The target was an HPr-rel-A system PqqD family protein from Pseudomonadota.

Target sequence (residues cited without a prefix): MHRYRAAPAATLRIEPLDSLTLIYHRTSGITHVVDSPVPELIAALDNQTLTLDEALAALAAAHDLIDPDRAALAARLGELTQAGLVEQV

Starting antibody Fv (heavy chain H: and light chain L:, each numbered sequentially): VH: QVQLVQSGAEVKKPGASVKVSCKASGYTFTNYDMHWVRQAPGQGLEWMGYIIIRSGHTKYAQNFQDRVTMTRDTSISTAYMELSRLRSDDTAVYYCARTGGFLTKTFGIDYWGQGTTVTVSS VL: DIVMSQSPSSLSASVGDRVTITCKSSQSLKAEIKDLLVLAWYQQKPGKSPKLLIYWNSTRASGVPDRFSGSGSGTDFTLTISSLQPEDFATYYCQQLMSGATFGQGTKLEIK

Computed backbone of the complex, before any changes:
């Protein structure tokens, strides 16, 4: 069972942009544009490791986010891991 | 491949409403946002607003705030723009336009629909 | 809404010329993240949908020739075509994406 954590907070700059969010990843030098629930997911993974199901539960509980699809969240974690914004432990 | 296919041309009388559809294919519809942009004959591009596809939240340009409604139906990957109280200067080509991809390889409008001509005449 | 003022409105030039088009925003387009300018450039040929050329002020979109470059700071932006080609006959638009997505008025580039 895979566990995930956000890239170290010191490597990320996060800024709202209209209804989207910019994430600058200092390590790669890349600025990413993301939407909900990615900022919330990165916050939930900050300084802790969670499984997919733990992350899903954290999002549902903390942010009252609508019915996050488990498969959609798994795909998001995969994309974020490939971009270096999330680490698979 | 990414495609945005819009509904066909419309002819309307002043005071009527028009609703243009934009069917998306070739990508995950809910991962991108949709803009609507129009272009009157011989004129420049005019941004009308956007809709955040996942949430349905909208932002409209000030000039259209009281007349435009943008919606989507995620079950059929289709965005809609409705413009009410039409007048002759609303005659234009109306485009749906996808903002660049999730996780920022591109930021800007990377794919456009083919355009829908709306003619408003008495 | 953020207003984008583009100049000139039209321009004639010869193949091989260096061409510049300017755009000015009513507000800074600089995100809090340093060195990020939320501005794009588009090319539109008659009867066609616009095509993205430049985003983040200076990043070329995929497939865009390197003769196209963007520069600027804060509120003042420039699109440069370093060696004009016959296929560059088009209208060019700047666009801010800082708040909404408003366009400049366009610059029609005519090849002599």
């Amino acid at each position: 069972m895979h566990r995930y954590r956000a890239a170290p907070a010191a490597t990320l700059r996060i800024e709202p942009l209209d209804s989207l969010t910019l994430i600058y990843h200092r390590t790669s030098g890349i600025t990413h544009v993301v939407d909900s629930p990615v900022p919330e997911l990165i916050a939930a993974l900050d300084n802790q490791t969670l499984t997919l199901d733990e992350a899903l539960a954290a999002l549902a509980a903390a942010h009252d986010l609508i019915d996050p699809d488990r498969a959609a969240l798994a795909a998001r974690l995969g994309e974020l891991t490939q971009a270096g914004l999330v680490e698979q432990v | 491949q990414v495609q945005l296919v819009q509904s066909g041309a419309e002819v309307k009388k002043p005071g009527a409403s028009v609703k243009v559809s934009c069917k998306a294919s070739g990508y995950t519809f809910t991962n991108y946002d949709m803009h609507w942009v129009r272009q009157a004959p011989g004129q420049g591009l005019e941004w009308m607003g956007y809709i955040i596809i996942r949430s349905g939240h909208t932002k409209y340009a000030q000039n259209f705030q009281d007349r435009v409604t943008m919606t989507r139906d995620t079950s059929i990957s289709t965005a809609y723009m409705e413009l009410s109280r039409l007048r002759s200067d609303d005659t234009a080509v109306y485009y749906c336009a996808r903002t660049g991809g999730f996780l920022t390889k591109t930021f800007g409008i990377d794919y456009w629909g083919q355009g829908t001509t709306v003619t408003v005449s008495s | 809404d953020i207003v984008m003022s583009q100049s000139p409105s039209s321009l004639s030039a010869s193949v091989g010329d260096r061409v510049t088009i300017t755009c000015k925003s009513s507000q800074s387009l600089k995100a809090e993240i340093k060195d990020l300018l939320v501005l794009a450039w588009y090319q539109q040929k008659p009867g066609k949908s616009p095509k993205l050329l430049i985003y983040w002020n200076s990043t070329r979109a995929s497939g865009v020739p390197d003769r196209f470059s963007g520069s600027g700071s804060g509120t003042d932006f420039t699109l440069t075509i370093s060696s004009l080609q016959p296929e560059d006959f088009a209208t060019y638009y700047c666009q801010q994406l800082m708040s909404g997505a408003t366009f400049g008025q366009g610059t029609k580039l005519e090849i002599k």

All structures and changes in binding were computed predictions, not measurements.

For the first candidate, H:D33F+H:L103I, the predicted affinity improved. H:Asp33 in CDR-H1 had sat near the similarly charged Asp35, whereas phenylalanine lay against Leu20, plausibly replacing repulsion with hydrophobic contact. In CDR-H3, H:Ile103 kept the contact with Glu79, lost the packing against His32 and Leu80, and made a backbone hydrogen bond to His32 instead of Val33. Neither mutation was tested alone, and both were carried forward in the current lead.

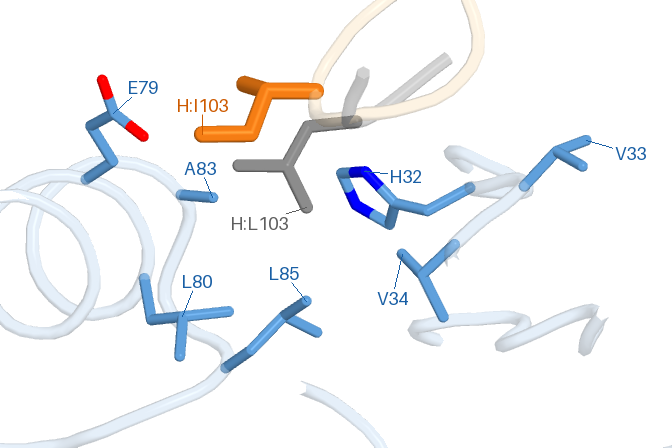
H:L103I is shown near His32, Val33, Glu79 and Leu80, with the old side chain gray, the new one orange and target residues blue. Throughout, dashed lines are the polar contacts of just the one model drawn; the text counts only contacts that most of the models share.

Introduced into this lead, L:I33Y+L:S99T was a setback for predicted binding. L:Ile33 in CDR-L1 had rested against Arg13, Ile14, Glu15, Leu22 and Tyr24. Tyrosine gained a hydrogen bond to Arg26 but gave up the packing with Ile14, Glu15 and Leu22. Since L:Thr99 in CDR-L3 engaged Asp18 as serine had, the lost CDR-L1 packing seemed the likelier cause. The pair was dropped.

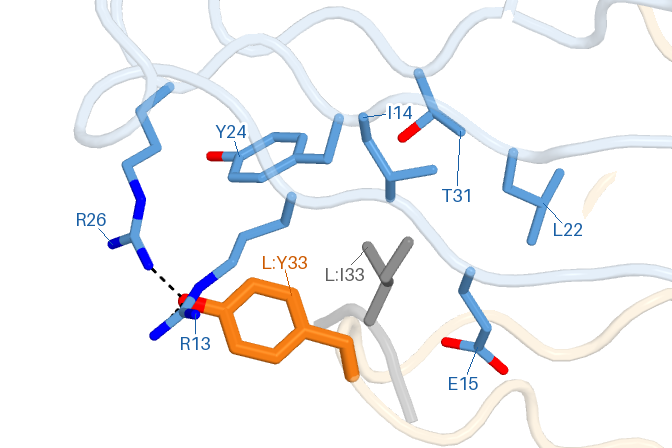
L:I33Y is shown with Arg13, Glu15, Leu22, Tyr24 and Arg26.

After H:S55R, the antibody was predicted to bind about as before, and the lead was unchanged. The CDR-H2 serine had only grazed Asp35, while arginine formed a salt bridge with it and contacted Ser36. The cost of desolvating and ordering a long charged side chain may have offset that attraction.

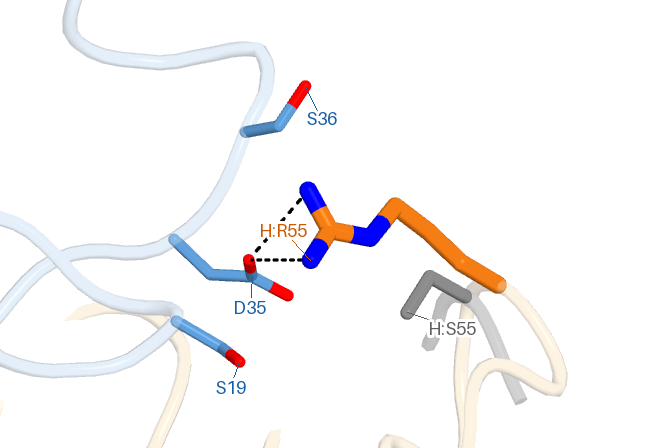
H:S55R is shown beside Ser19, Asp35 and Ser36.

The L:K34I candidate was modelled to bind more tightly than the current lead and replaced it. The CDR-L1 lysine had contacted only Tyr24. Isoleucine also reached Arg13, Glu15 and Leu22 and made a backbone hydrogen bond to Glu15, while neighbouring L:Ile33 withdrew from Leu22 and Tyr24. A branched hydrocarbon probably suited this strand surface better than a positive charge near Arg13.

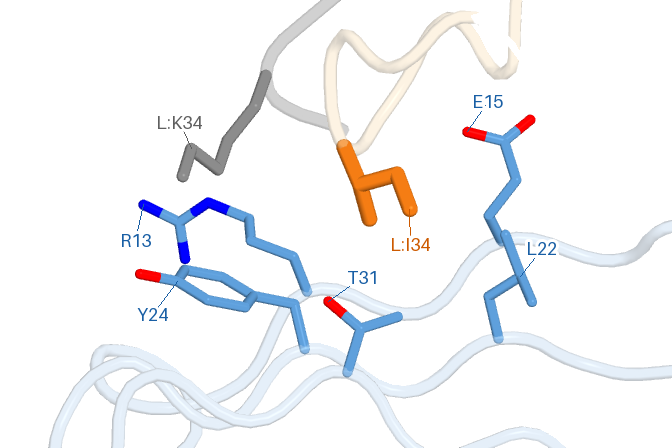
L:K34I is shown with Arg13, Glu15, Leu22 and Tyr24, with the earlier binder overlaid on the new pose.

For L:A31L+L:I33E, the computed affinity declined, and neither CDR-L1 mutation was kept. L:Leu31 added contact with Leu22. L:Glu33 preserved the backbone hydrogen bond to Glu15 but no longer touched Ile14. Placing a carboxylate against Glu15 may have been unfavorable, although the effects of the two mutations were not separated.

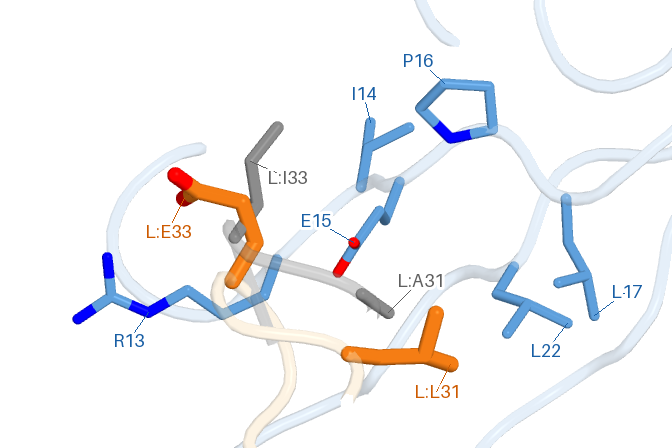
L:A31L+L:I33E is shown with Arg13, Ile14, Glu15 and Leu22.

Introducing H:F107G set predicted binding back, and the lead stood. The CDR-H3 phenylalanine had leaned on Val33, whereas glycine made no lasting contact with the target. Removing the ring probably left hydrophobic surface uncovered and may also have loosened the loop.

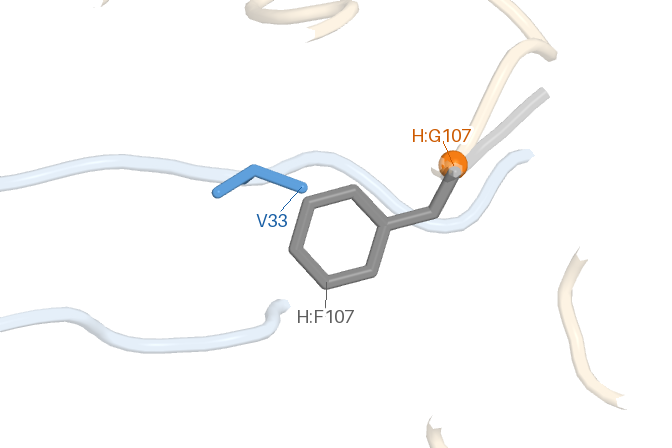
H:F107G is shown next to Val33.

After H:F102R+L:E32K, the antibody was expected to bind more loosely. H:Phe102 in CDR-H3 had covered His32 and the helical residues Glu79, Leu80 and Ala83. In a shifted pose, arginine instead formed a salt bridge with Asp35 and a hydrogen bond to the Ser36 backbone, but lay against the positive Arg76. L:Lys32 in CDR-L1 retained the backbone bond to Glu15. Lost aromatic packing and charge repulsion were plausible causes, and the pair was set aside.

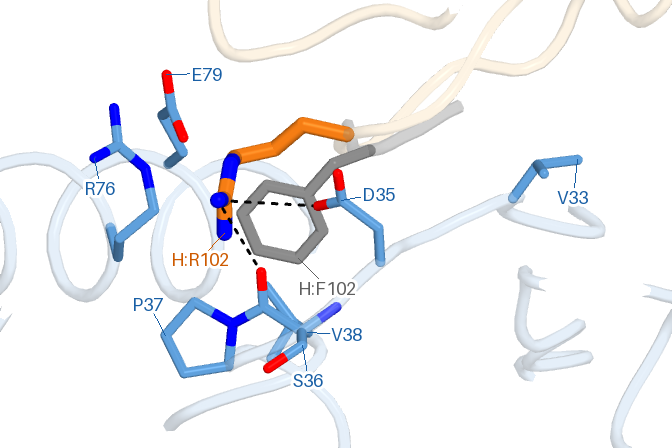
H:F102R is shown with Asp35, Ser36, Arg76 and Glu79, with the earlier binder overlaid on the new pose.

The H:F33M+H:I52H candidate was predicted to bind about as tightly as the current lead and was not adopted. H:Met33 kept the Leu20 contact and exchanged Val33 for Ser19. In CDR-H2, H:His52 lay against Asp35 as isoleucine had and added a hydrogen bond to it. However, H:Ser55 lost the hydrogen bond it made to Asp35 in the lead, and H:Arg54 lost its salt bridge with Glu79, so gains and losses may have cancelled.

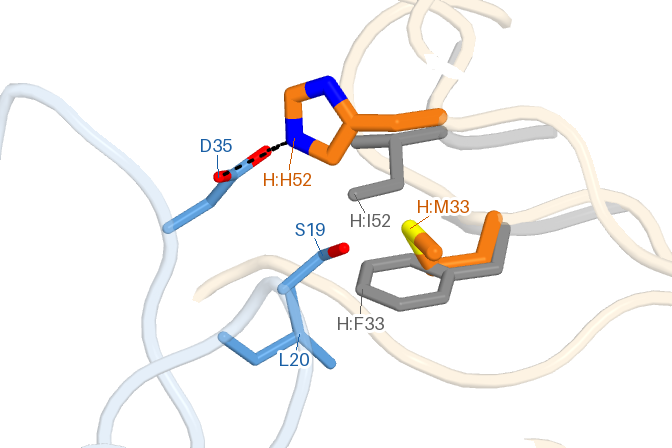
H:F33M+H:I52H is shown with Ser19, Leu20 and Asp35, with the earlier binder overlaid on the new pose.

For H:Y50I+L:E32Q, the predicted affinity fell, leaving the lead in place. H:Tyr50 in CDR-H2 had brushed Ser19 and Leu20, and isoleucine held no stable contact. L:Gln32 kept the backbone bond to Glu15. Elsewhere, L:Ser99 lost its hydrogen bond and packing with Asp18, suggesting that the tyrosine might have helped to seat this target loop.

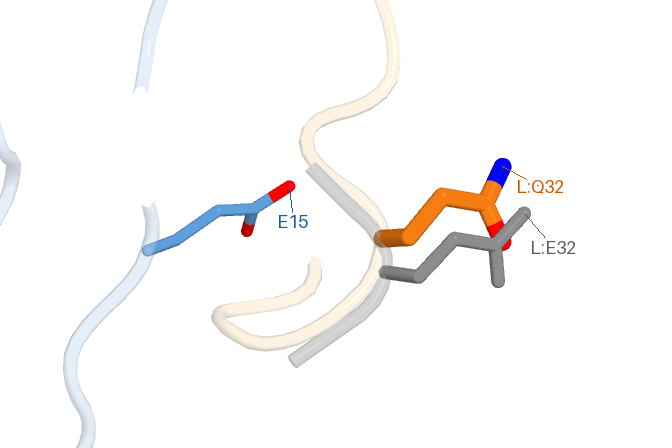
L:E32Q is shown beside Glu15.

Placed in the current lead, L:L97P was detrimental to modelled binding and was discarded. The CDR-L3 leucine had made only marginal contact with Leu17, and proline made none that persisted. H:Phe102 also parted from His32 and Ala83. Because proline restricts the backbone and lacks an amide hydrogen, it may have disturbed the arrangement of neighbouring loops.

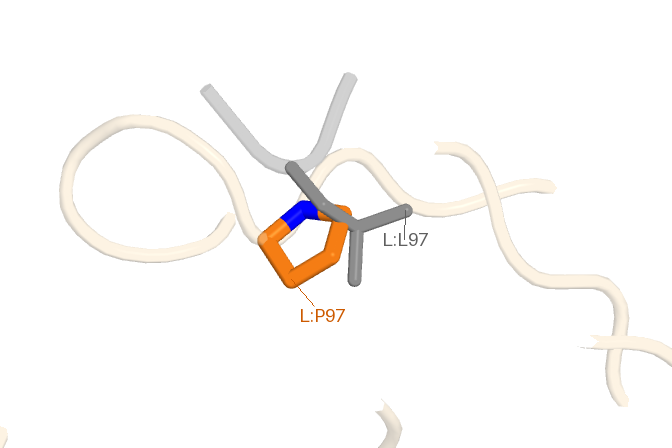
L:L97P is shown with no target residue close enough to be drawn.

After L:A31G, weaker binding was predicted, and alanine was retained. Its contact with Glu15 became slight with glycine, the pose moved, and H:Phe33 and H:Ile52 separated from Val33 and Asp35, respectively. The methyl group may have both supplied packing and limited the flexibility of CDR-L1.

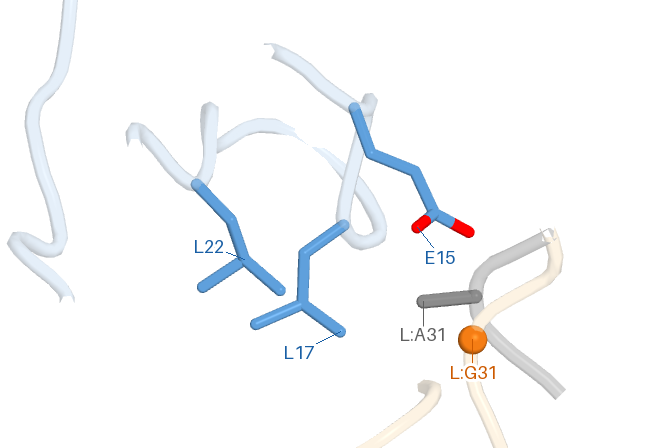
L:A31G is shown with Glu15, Leu17 and Leu22.

The H:R54T+H:T104Y candidate was computed to bind less tightly than the current lead and was not kept. H:Thr54 in CDR-H2 hydrogen-bonded to Asp35 and removed a positive charge near Arg76, but sacrificed arginine's packing there and its salt bridge with Glu79. H:Tyr104 in CDR-H3, like threonine before it, only skimmed the strand around Thr31, while H:Phe102 lost contact with His32 and Ala83. Either mutation could have been responsible.

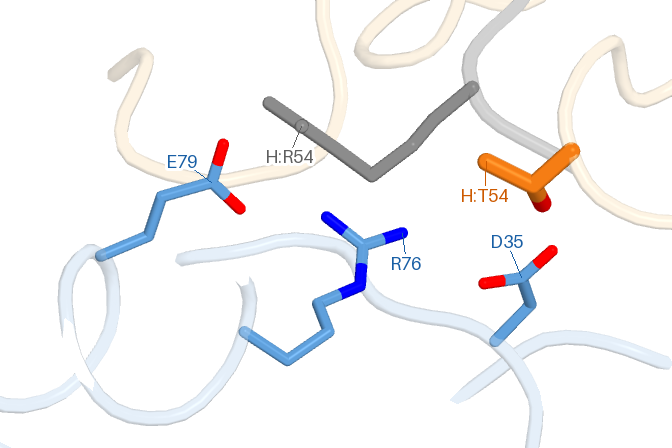
H:R54T is shown with Asp35, Arg76 and Glu79.

For L:M98Y, the predicted affinity rose, and this candidate became the current lead. Methionine and tyrosine at this CDR-L3 position both rested on Leu17, so the contacts did not explain the gain.

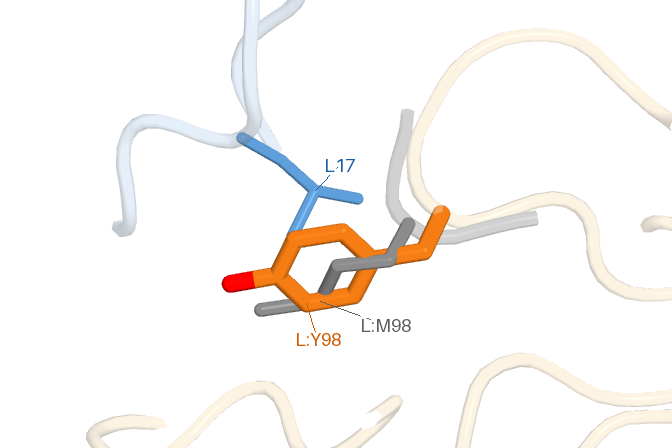
L:M98Y is shown against Leu17.

Introduced into that lead, H:F107Y+L:Y98F was neutral for predicted binding and was not carried forward. H:Tyr107 still met Val33, and L:Phe98 still met Leu17. The hydroxyl groups appeared to matter little, unless their effects offset each other.

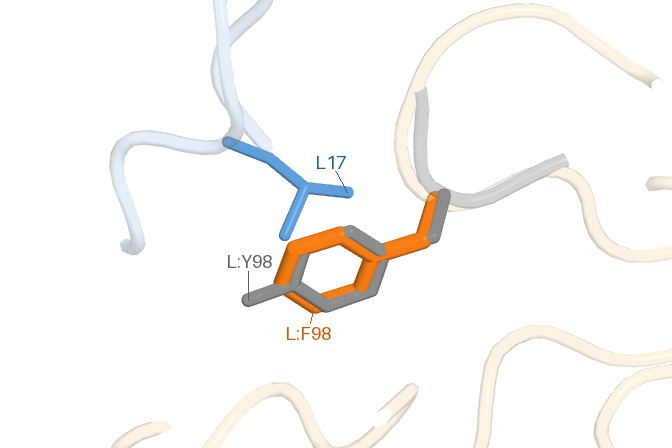
L:Y98F is shown against Leu17.

After H:I103L+L:Y98G, the antibody was expected to bind more tightly, and both mutations were kept. The restored H:Leu103 matched isoleucine in touching His32 and Ala83 and making a backbone hydrogen bond to His32. L:Gly98 only grazed Leu17 and Asp18, but L:Val38 gained contact with Leu17, while L:Leu36 left Thr31. Repacking around Leu17 may have compensated for the missing ring, though the contacts gave no clear reason for the improvement, and neither mutation could be credited alone.

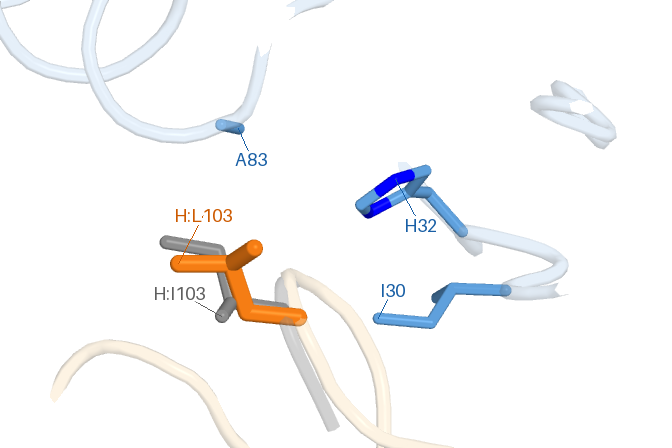
H:I103L is shown with Ile30, His32 and Ala83.

This candidate was the best overall, with predicted binding far better than that of the starting antibody. Its net mutations were H:D33F+L:K34I+L:M98G.

Final sequence: VH: QVQLVQSGAEVKKPGASVKVSCKASGYTFTNYFMHWVRQAPGQGLEWMGYIIIRSGHTKYAQNFQDRVTMTRDTSISTAYMELSRLRSDDTAVYYCARTGGFLTKTFGIDYWGQGTTVTVSS VL: DIVMSQSPSSLSASVGDRVTITCKSSQSLKAEIIDLLVLAWYQQKPGKSPKLLIYWNSTRASGVPDRFSGSGSGTDFTLTISSLQPEDFATYYCQQLGSGATFGQGTKLEIK

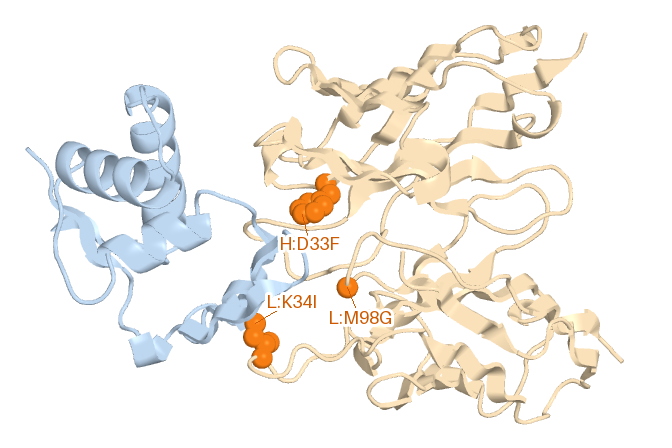
The final complex is shown with the target pale blue, the binder pale orange and the side chains that differ from the start as orange spheres.

Overall, the predictions favored hydrophobic side chains against the target's strands and adjoining helix. These included L:Ile34 at Leu22 and Tyr24, L:Ile33 at Arg13 and Glu15, a nonpolar residue such as H:Phe33 at Leu20, and an aromatic ring at H:107 against Val33. H:Phe102 and an aliphatic residue at H:103 spanned His32 and the helix around Ala83. Single mutations supported L:Ile34 and H:Phe107 directly, whereas the other preferences were inferred from pairs. Position L:98 followed no simple size rule, as tyrosine and glycine each appeared in an improved candidate.

Around this packing, the favored design offered polar partners to the target's acidic residues: the CDR-L1 backbone for Glu15, H:Lys59 and L:Ser99 for Asp18, H:Ser55 and H:His57 for Asp35, and H:Arg54 for Glu79. An added salt bridge to Asp35 brought no predicted benefit. The predictions disfavored glycine at L:31 or H:107, proline at L:97 and lysine at L:34. Less directly, they argued against an acid at H:33 or L:33, tyrosine at L:33, arginine at H:102, and the loss of H:Tyr50 or H:Arg54.